Engineer: The target is the helicase ATP-binding domain of the yellow fever virus genome polyprotein.

Target sequence: PTMLKKGMTTILDFHPGAGKTRRFLPQILAECARRRLRTLVLAPTRVVLSEMKEAFHGLDVKFHTQAFSAHGSGREVIDAMCHATLTYRMLEPTRVVNWEVIIMDEAHFLDPASIAARGWAAHRARANESATILMTATPPGTSDEFPHSNGEIEDVQ

Starting minibinder: MKVKIEVELDDKPITVTVPGNGAAVIDLKNSSLLLIVVDLKGEIKAKVIDKDNRATPLPAKIVEVIEQ

Analyst: Every structure and outcome here is a computational prediction, with nothing measured in an assay.

Engineer: What do the binder swaps K45S and N53K do? K45 rests on target L91, while N53 touches target V96 and hydrogen-bonds to N98, W120 and the V97 backbone.

Analyst: The mutant ranks lower than the start. It has no reliable placement on the target. Lysine may fit asparagine's hydrogen-bond network poorly, but either swap could be responsible.

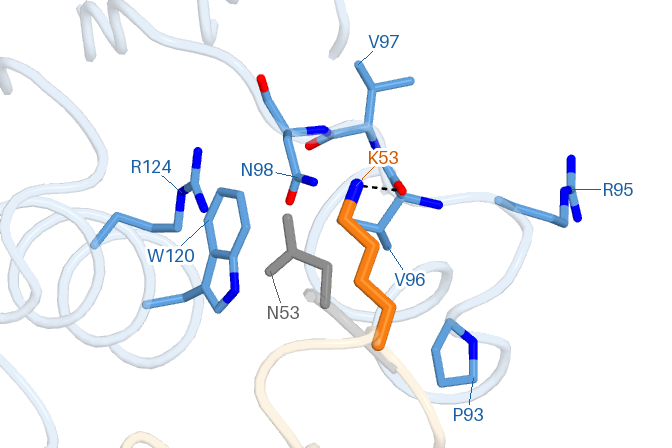
Binder N53K near target V96, N98 and W120, with the old side chain gray, the new one orange and target residues blue. In every panel, a dashed line is a polar contact in that particular model; the description keeps to bonds found in a majority of the models.

Engineer: And I14V with L35M? Binder I14 contacts target I153, and L35 lies against target M90 and A116.

Analyst: Predicted affinity is much higher, and this becomes the working design. V14 only grazes target D155, while M35 keeps both of leucine's partners and adds target L91. Flexible methionine may suit this hydrophobic patch, though the swaps aren't separated. Binder P19, N21 and V25 also gain contacts with target N150, P112 and A116, respectively.

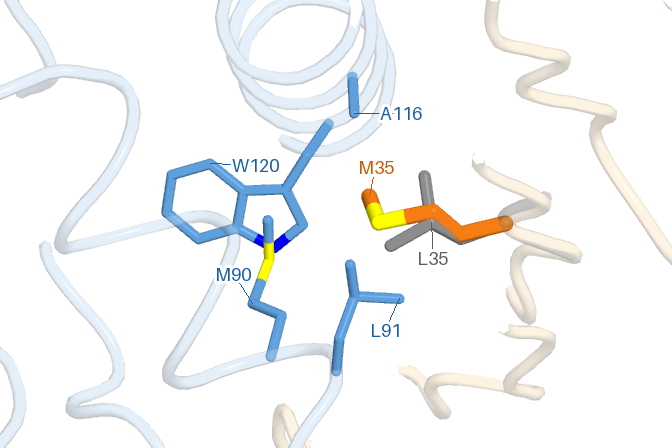
Binder L35M beside target M90, L91 and A116.

Engineer: Binder K4 forms a salt bridge with target E154, and A55 brushes target M90 and T94. What about K4E plus A55E?

Analyst: That pair is predicted to impair binding severely, and its contacts are uncertain. E4 would replace attraction to target E154 with repulsion, and E55 may bring charge too near a nonpolar surface.

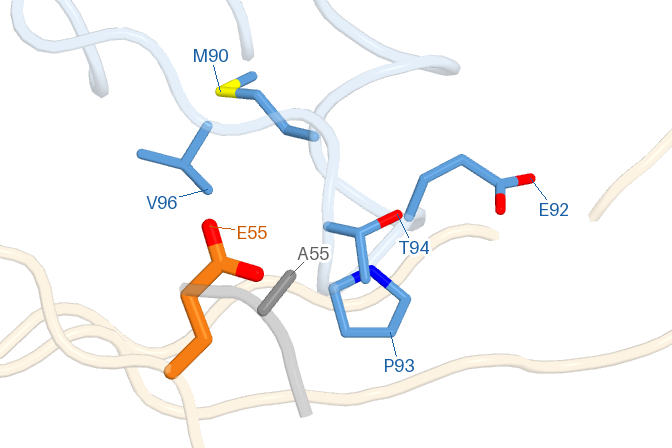
Binder A55E near target M90, E92 and T94.

Engineer: How do A24W and I49R fare? Binder A24 lightly touches target S149, and I49 sits against target M90.

Analyst: They rank far lower, with no dependable bound arrangement. Tryptophan may be too bulky, or arginine may spoil a hydrophobic contact.

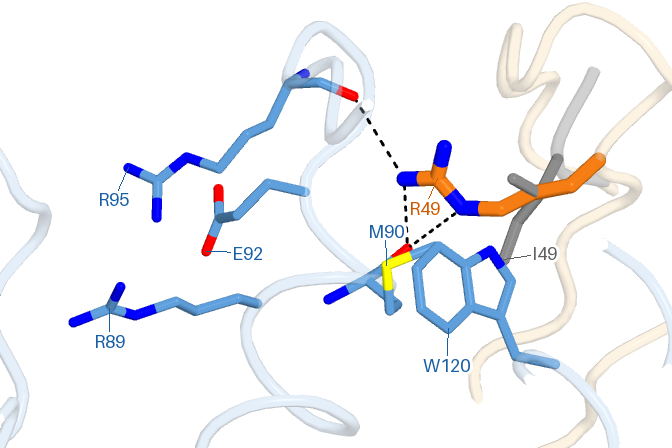
Binder I49R near target R89, M90 and W120.

Engineer: Take D27N with K51V. Binder D27 hydrogen-bonds to target H123 and forms a salt bridge with R126. The binder's K51 backbone bonds to target R124.

Analyst: Predicted affinity is lower. Both hydrogen bonds survive, but neutral N27 loses the salt bridge. That is a plausible cost, although V51 could contribute.

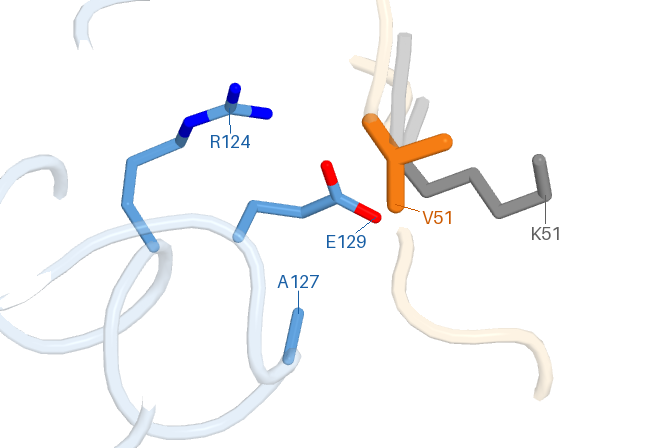
Binder K51V beside target R124, A127 and E129.

Engineer: What about P19E alone, where the binder's proline leans on target N150?

Analyst: It ranks lower. Glutamate still touches N150, so the contacts don't explain the drop.

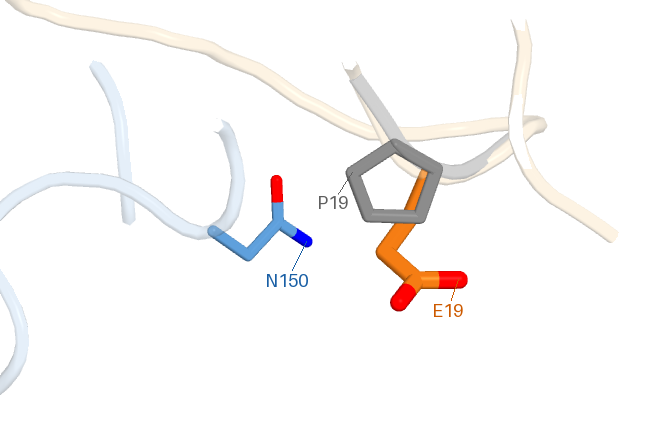
Binder P19E next to target N150.

Engineer: Binder V25 lies against target A116 and G119, while V38 has no consistent partner. What happens with V25I and V38T?

Analyst: Predicted affinity is far lower, and the binder's position is unresolved. Isoleucine's extra carbon may crowd the target helix, or T38 may disturb the binder's own fold.

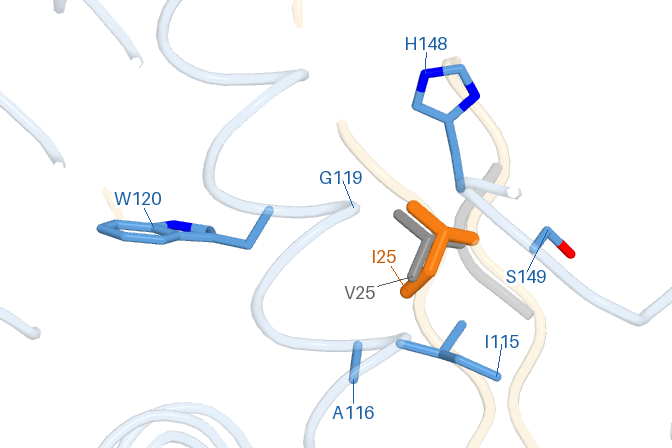
Binder V25I near target A116, G119 and S149.

Engineer: And A23E with K45H? Binder A23 touches target P112 and I115 and shares a backbone hydrogen bond with N150. Binder K45 contacts target L91 and pairs with the charge of E92.

Analyst: This mutant ranks much lower and yields no trustworthy complex. Glutamate probably suits the tight nonpolar site poorly, and mostly neutral histidine is unlikely to preserve the salt bridge.

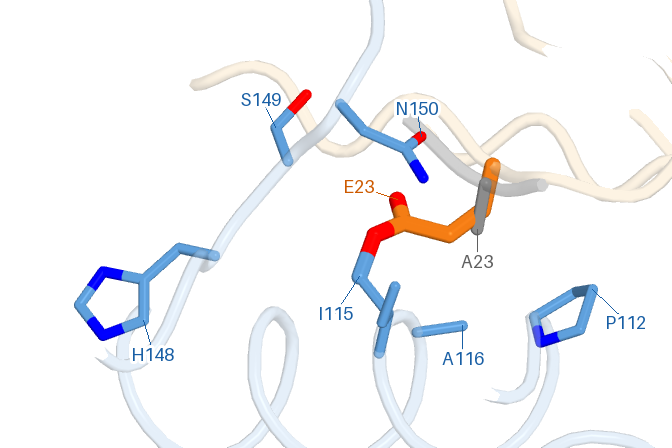
Binder A23E near target P112, I115 and N150.

Engineer: Suppose that alanine changes through A23Y, together with K47Y. Binder K47 lies along target L91 and E92, hydrogen-bonding to their backbones and that of M90.

Analyst: The swaps are predicted to impair binding greatly. The new contacts can't be assigned, but either aromatic ring might need more room than is available.

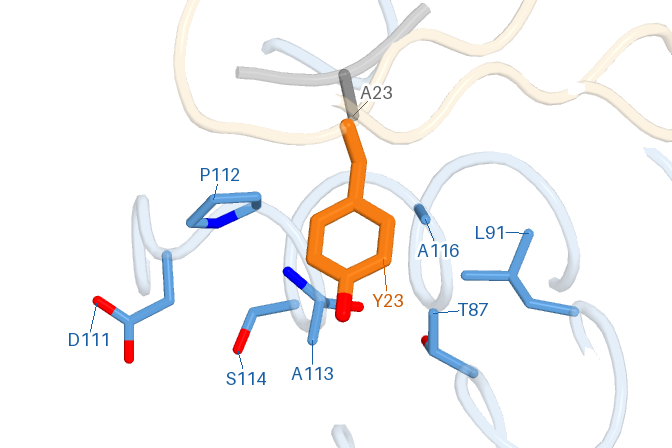
Binder A23Y laid onto the working design's pose, near target P112, A113 and A116.

Engineer: What of S31K and K45A? The binder's S31 backbone bonds to target H123, and K45 has its contacts with target L91 and E92.

Analyst: The mutant ranks lower. K31 keeps the bond and adds packing and a hydrogen bond at target A127, while binder A23 reaches target A116. A45 retains L91 but loses the E92 salt bridge, which may outweigh those gains.

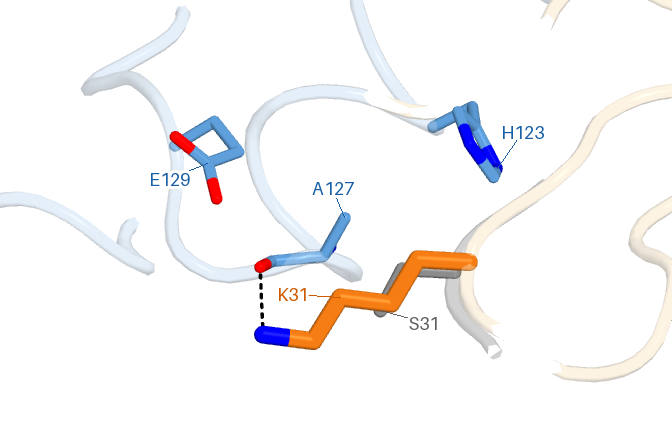
Binder S31K beside target H123, A127 and E129.

Engineer: Binder L33 nestles against target W120 and H123. How does L33W do?

Analyst: Predicted affinity is much lower. No clear binding geometry emerges, which suggests that the space beside those rings accepts leucine but not a large aromatic.

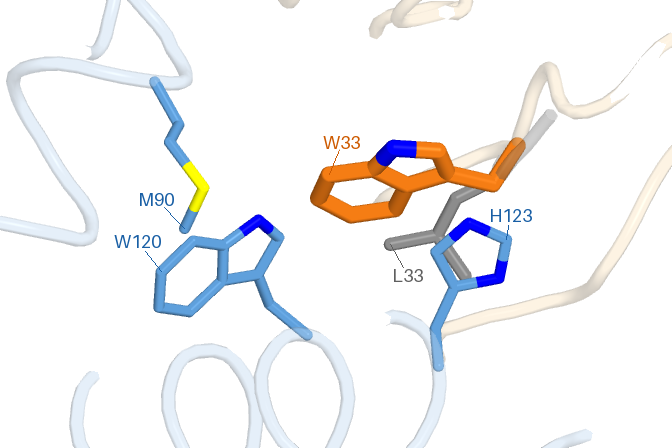
Binder L33W near target M90, W120 and H123.

Engineer: And N53V by itself? Binder N53 now touches target V96, W120 and R124, with hydrogen bonds to W120 and the V97 backbone.

Analyst: It ranks far lower, without a reliable placement. Valine's side chain cannot form hydrogen bonds, so this site probably needs a polar group.

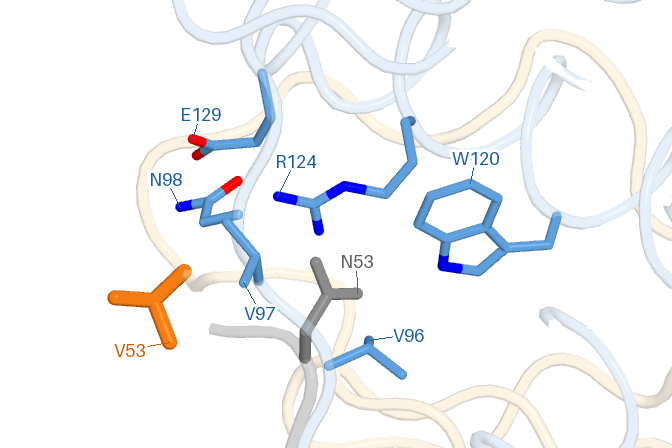
Binder N53V laid onto the working design's pose, near target V96, V97 and W120.

Engineer: Consider P13K with V25T. Binder P13 has no stable target contact, and V25 sits on target A116 and G119.

Analyst: The pair is predicted to improve binding, and both swaps join the working design. K13 just brushes target V156. T25 keeps valine's packing and hydrogen-bonds to target S149 and N150. Binder A23 and I26 gain contacts with target A116 and G151, while P19 leaves target N150. Threonine's valine-like shape and added hydroxyl may explain the gain, though K13 could share the credit.

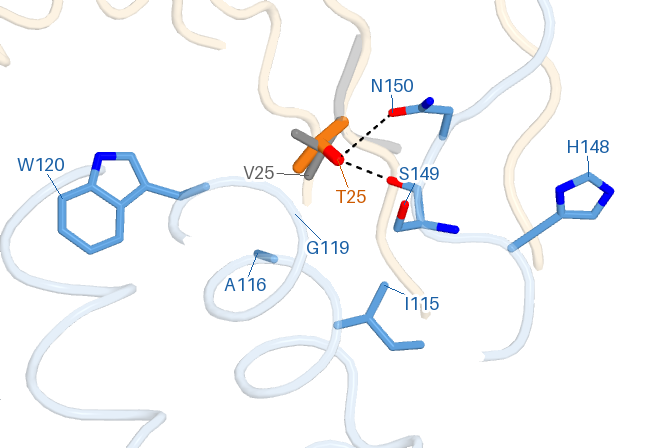
Binder V25T among target A116, G119, S149 and N150.

Engineer: What do K12M and L33Y give? Binder K12 skims target Q157, and L33 contacts target W120 and H123.

Analyst: A much lower rank, with the interface left uncertain. The result echoes L33W and again points to aromatic bulk, but an effect of M12 can't be excluded.

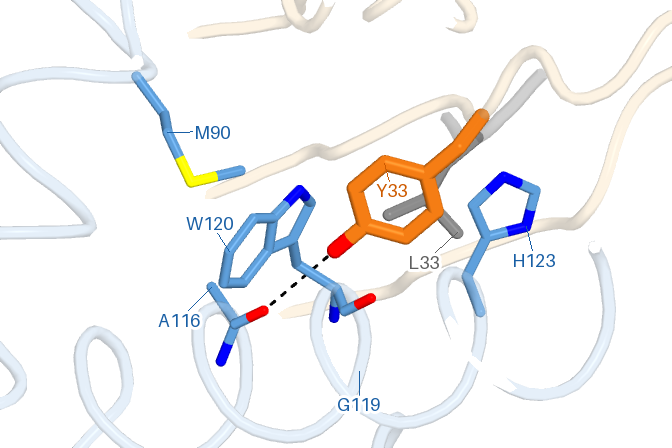
Binder L33Y near target G119, W120 and H123.

Engineer: How about A23I and M35F? Binder A23 touches target P112, I115 and A116, and M35 now contacts target M90 and A116.

Analyst: Predicted affinity is far lower. I23 keeps target P112, trades I115 and A116 for A113, and bonds through its backbone to N150. F35 adds target T87 and L91. However, binder T25 loses target G119, despite a new backbone bond with N150, and binder D27 loses its bond to target H123. The larger side chains may wedge the strand away from the helix.

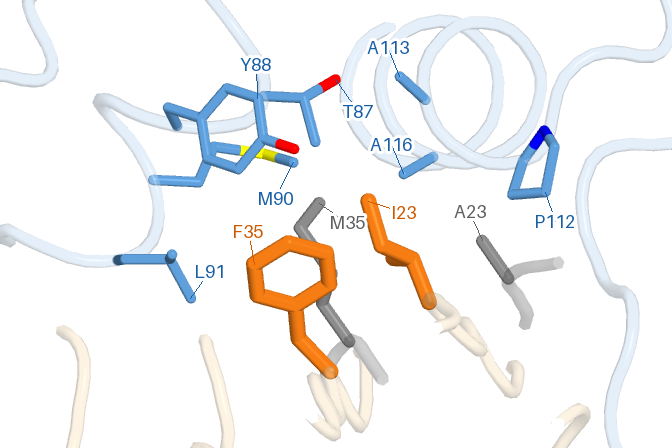
Binder A23I and M35F among target T87, M90, L91, P112 and A116.

Engineer: And T25V with S31G? Binder T25 contacts target A116 and G119 and bonds to S149 and N150, while the binder's S31 backbone bonds to target H123.

Analyst: Together they are predicted to impair binding sharply. G31 keeps its bond. V25 retains the packing and a backbone bond to S149 but loses threonine's side-chain bonds. Binder A23, I26 and N53 also lose contacts, though P19 and A23 gain some with target N150. The missing hydroxyl probably matters, and glycine may also loosen its loop.

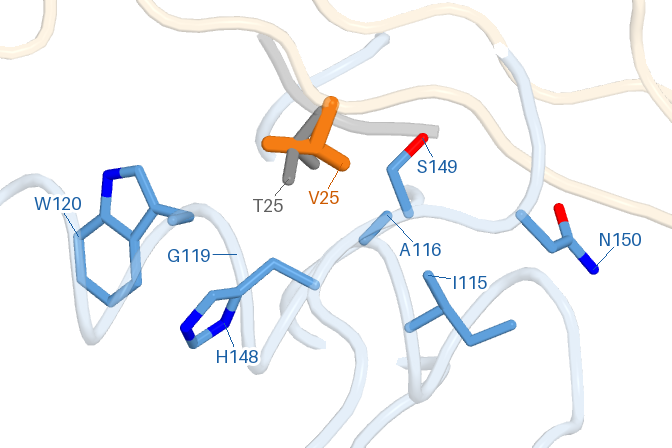
Binder T25V beside target A116, G119, S149 and N150.

Engineer: Binder K47 now rests on target L91 and bonds to its backbone. What does K47S do?

Analyst: It ranks far higher and enters the working design. S47 still touches L91 but hydrogen-bonds to the target's M90 backbone. Binder N53 and A55 now reach M90, and binder T15 gains a backbone bond with target D155, although I26 loses target I153. A short polar side chain may let the sheet settle closer, which would also fit the poor showing of the mutant carrying tyrosine here.

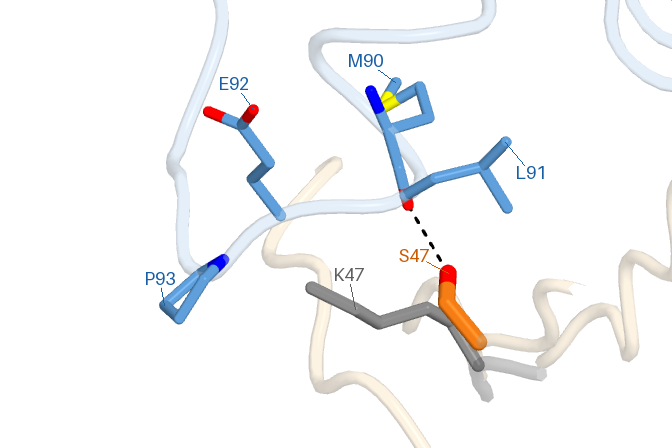
Binder K47S near target M90, L91 and E92.

Engineer: What about N53T? Binder N53 touches target M90, V96 and R124, and hydrogen-bonds to V96, V97, N98 and W120.

Analyst: Predicted affinity is essentially unchanged, so the working design keeps asparagine. T53 contacts target V96 and N98, bonding to the V96 backbone through both its backbone and its hydroxyl. Binder I49 gains target W120, while T25 loses its side-chain bond to target S149. Threonine resembles valine in shape, so its hydroxyl may be why it is tolerated, though N53V sits on an earlier design.

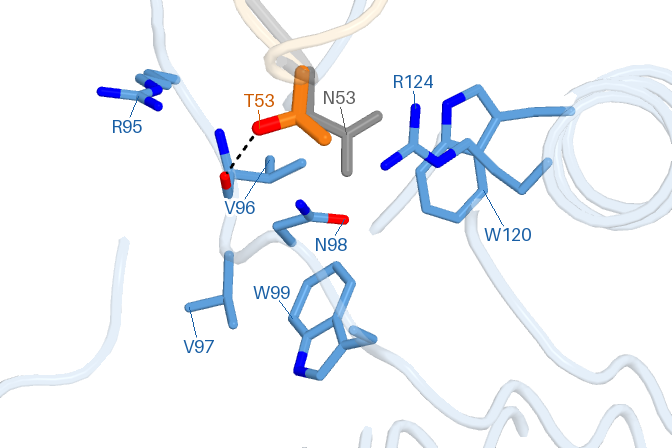
Binder N53T beside target V96, V97, N98 and W120.

Engineer: Which design is best overall?

Analyst: The one carrying P13K, I14V, V25T, L35M and K47S. It ranks far above the start, and its interface is predicted with confidence.

Final sequence: MKVKIEVELDDKKVTVTVPGNGAATIDLKNSSLLMIVVDLKGEIKASVIDKDNRATPLPAKIVEVIEQ

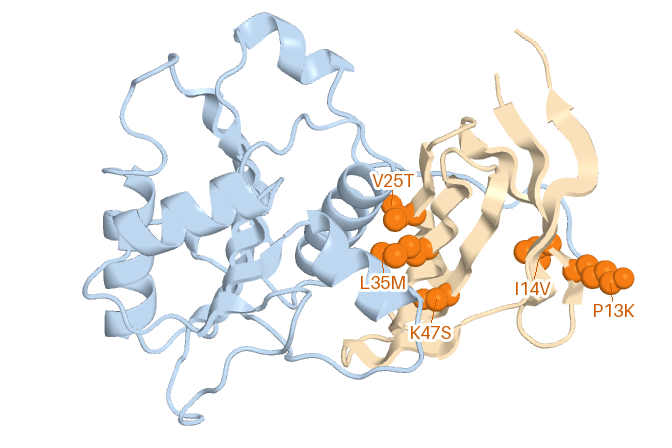
The whole final complex, with the target pale blue, the binder pale orange and side chains that differ from the start as orange spheres.

Engineer: So what does this target want from a binder?

Analyst: The predictions favor a sheet that lies close against the target's helices and pairs backbones with its loops. Binder K13 and T15 bond along target E154 to Q157, and binder N53 and A55 pair with target V96 and T94. Medium-sized hydrophobic side chains at binder L33, M35, V37 and I49 cover target M90, L91, A116 and W120, with a small alanine at 23 against target P112 and I115.

Where target backbone is within reach, compact hydrogen-bonding residues are favored: threonine at binder 25, serine at 47, and asparagine or threonine at 53. K47S is the only gain traced to a single swap. The salt bridges from binder K4 to target E154 and binder D27 to target R126 look worth keeping, as does binder K45, though that evidence comes from paired swaps.

The predictions disfavor aromatics at binder 33, valine at 53 and glutamate at 19. Paired swaps also caution against extra bulk at 23, 24, 25 and 35, tyrosine at 47, and charge at 23, 49 or 55. A close fit appears to matter more than added contacts from larger side chains.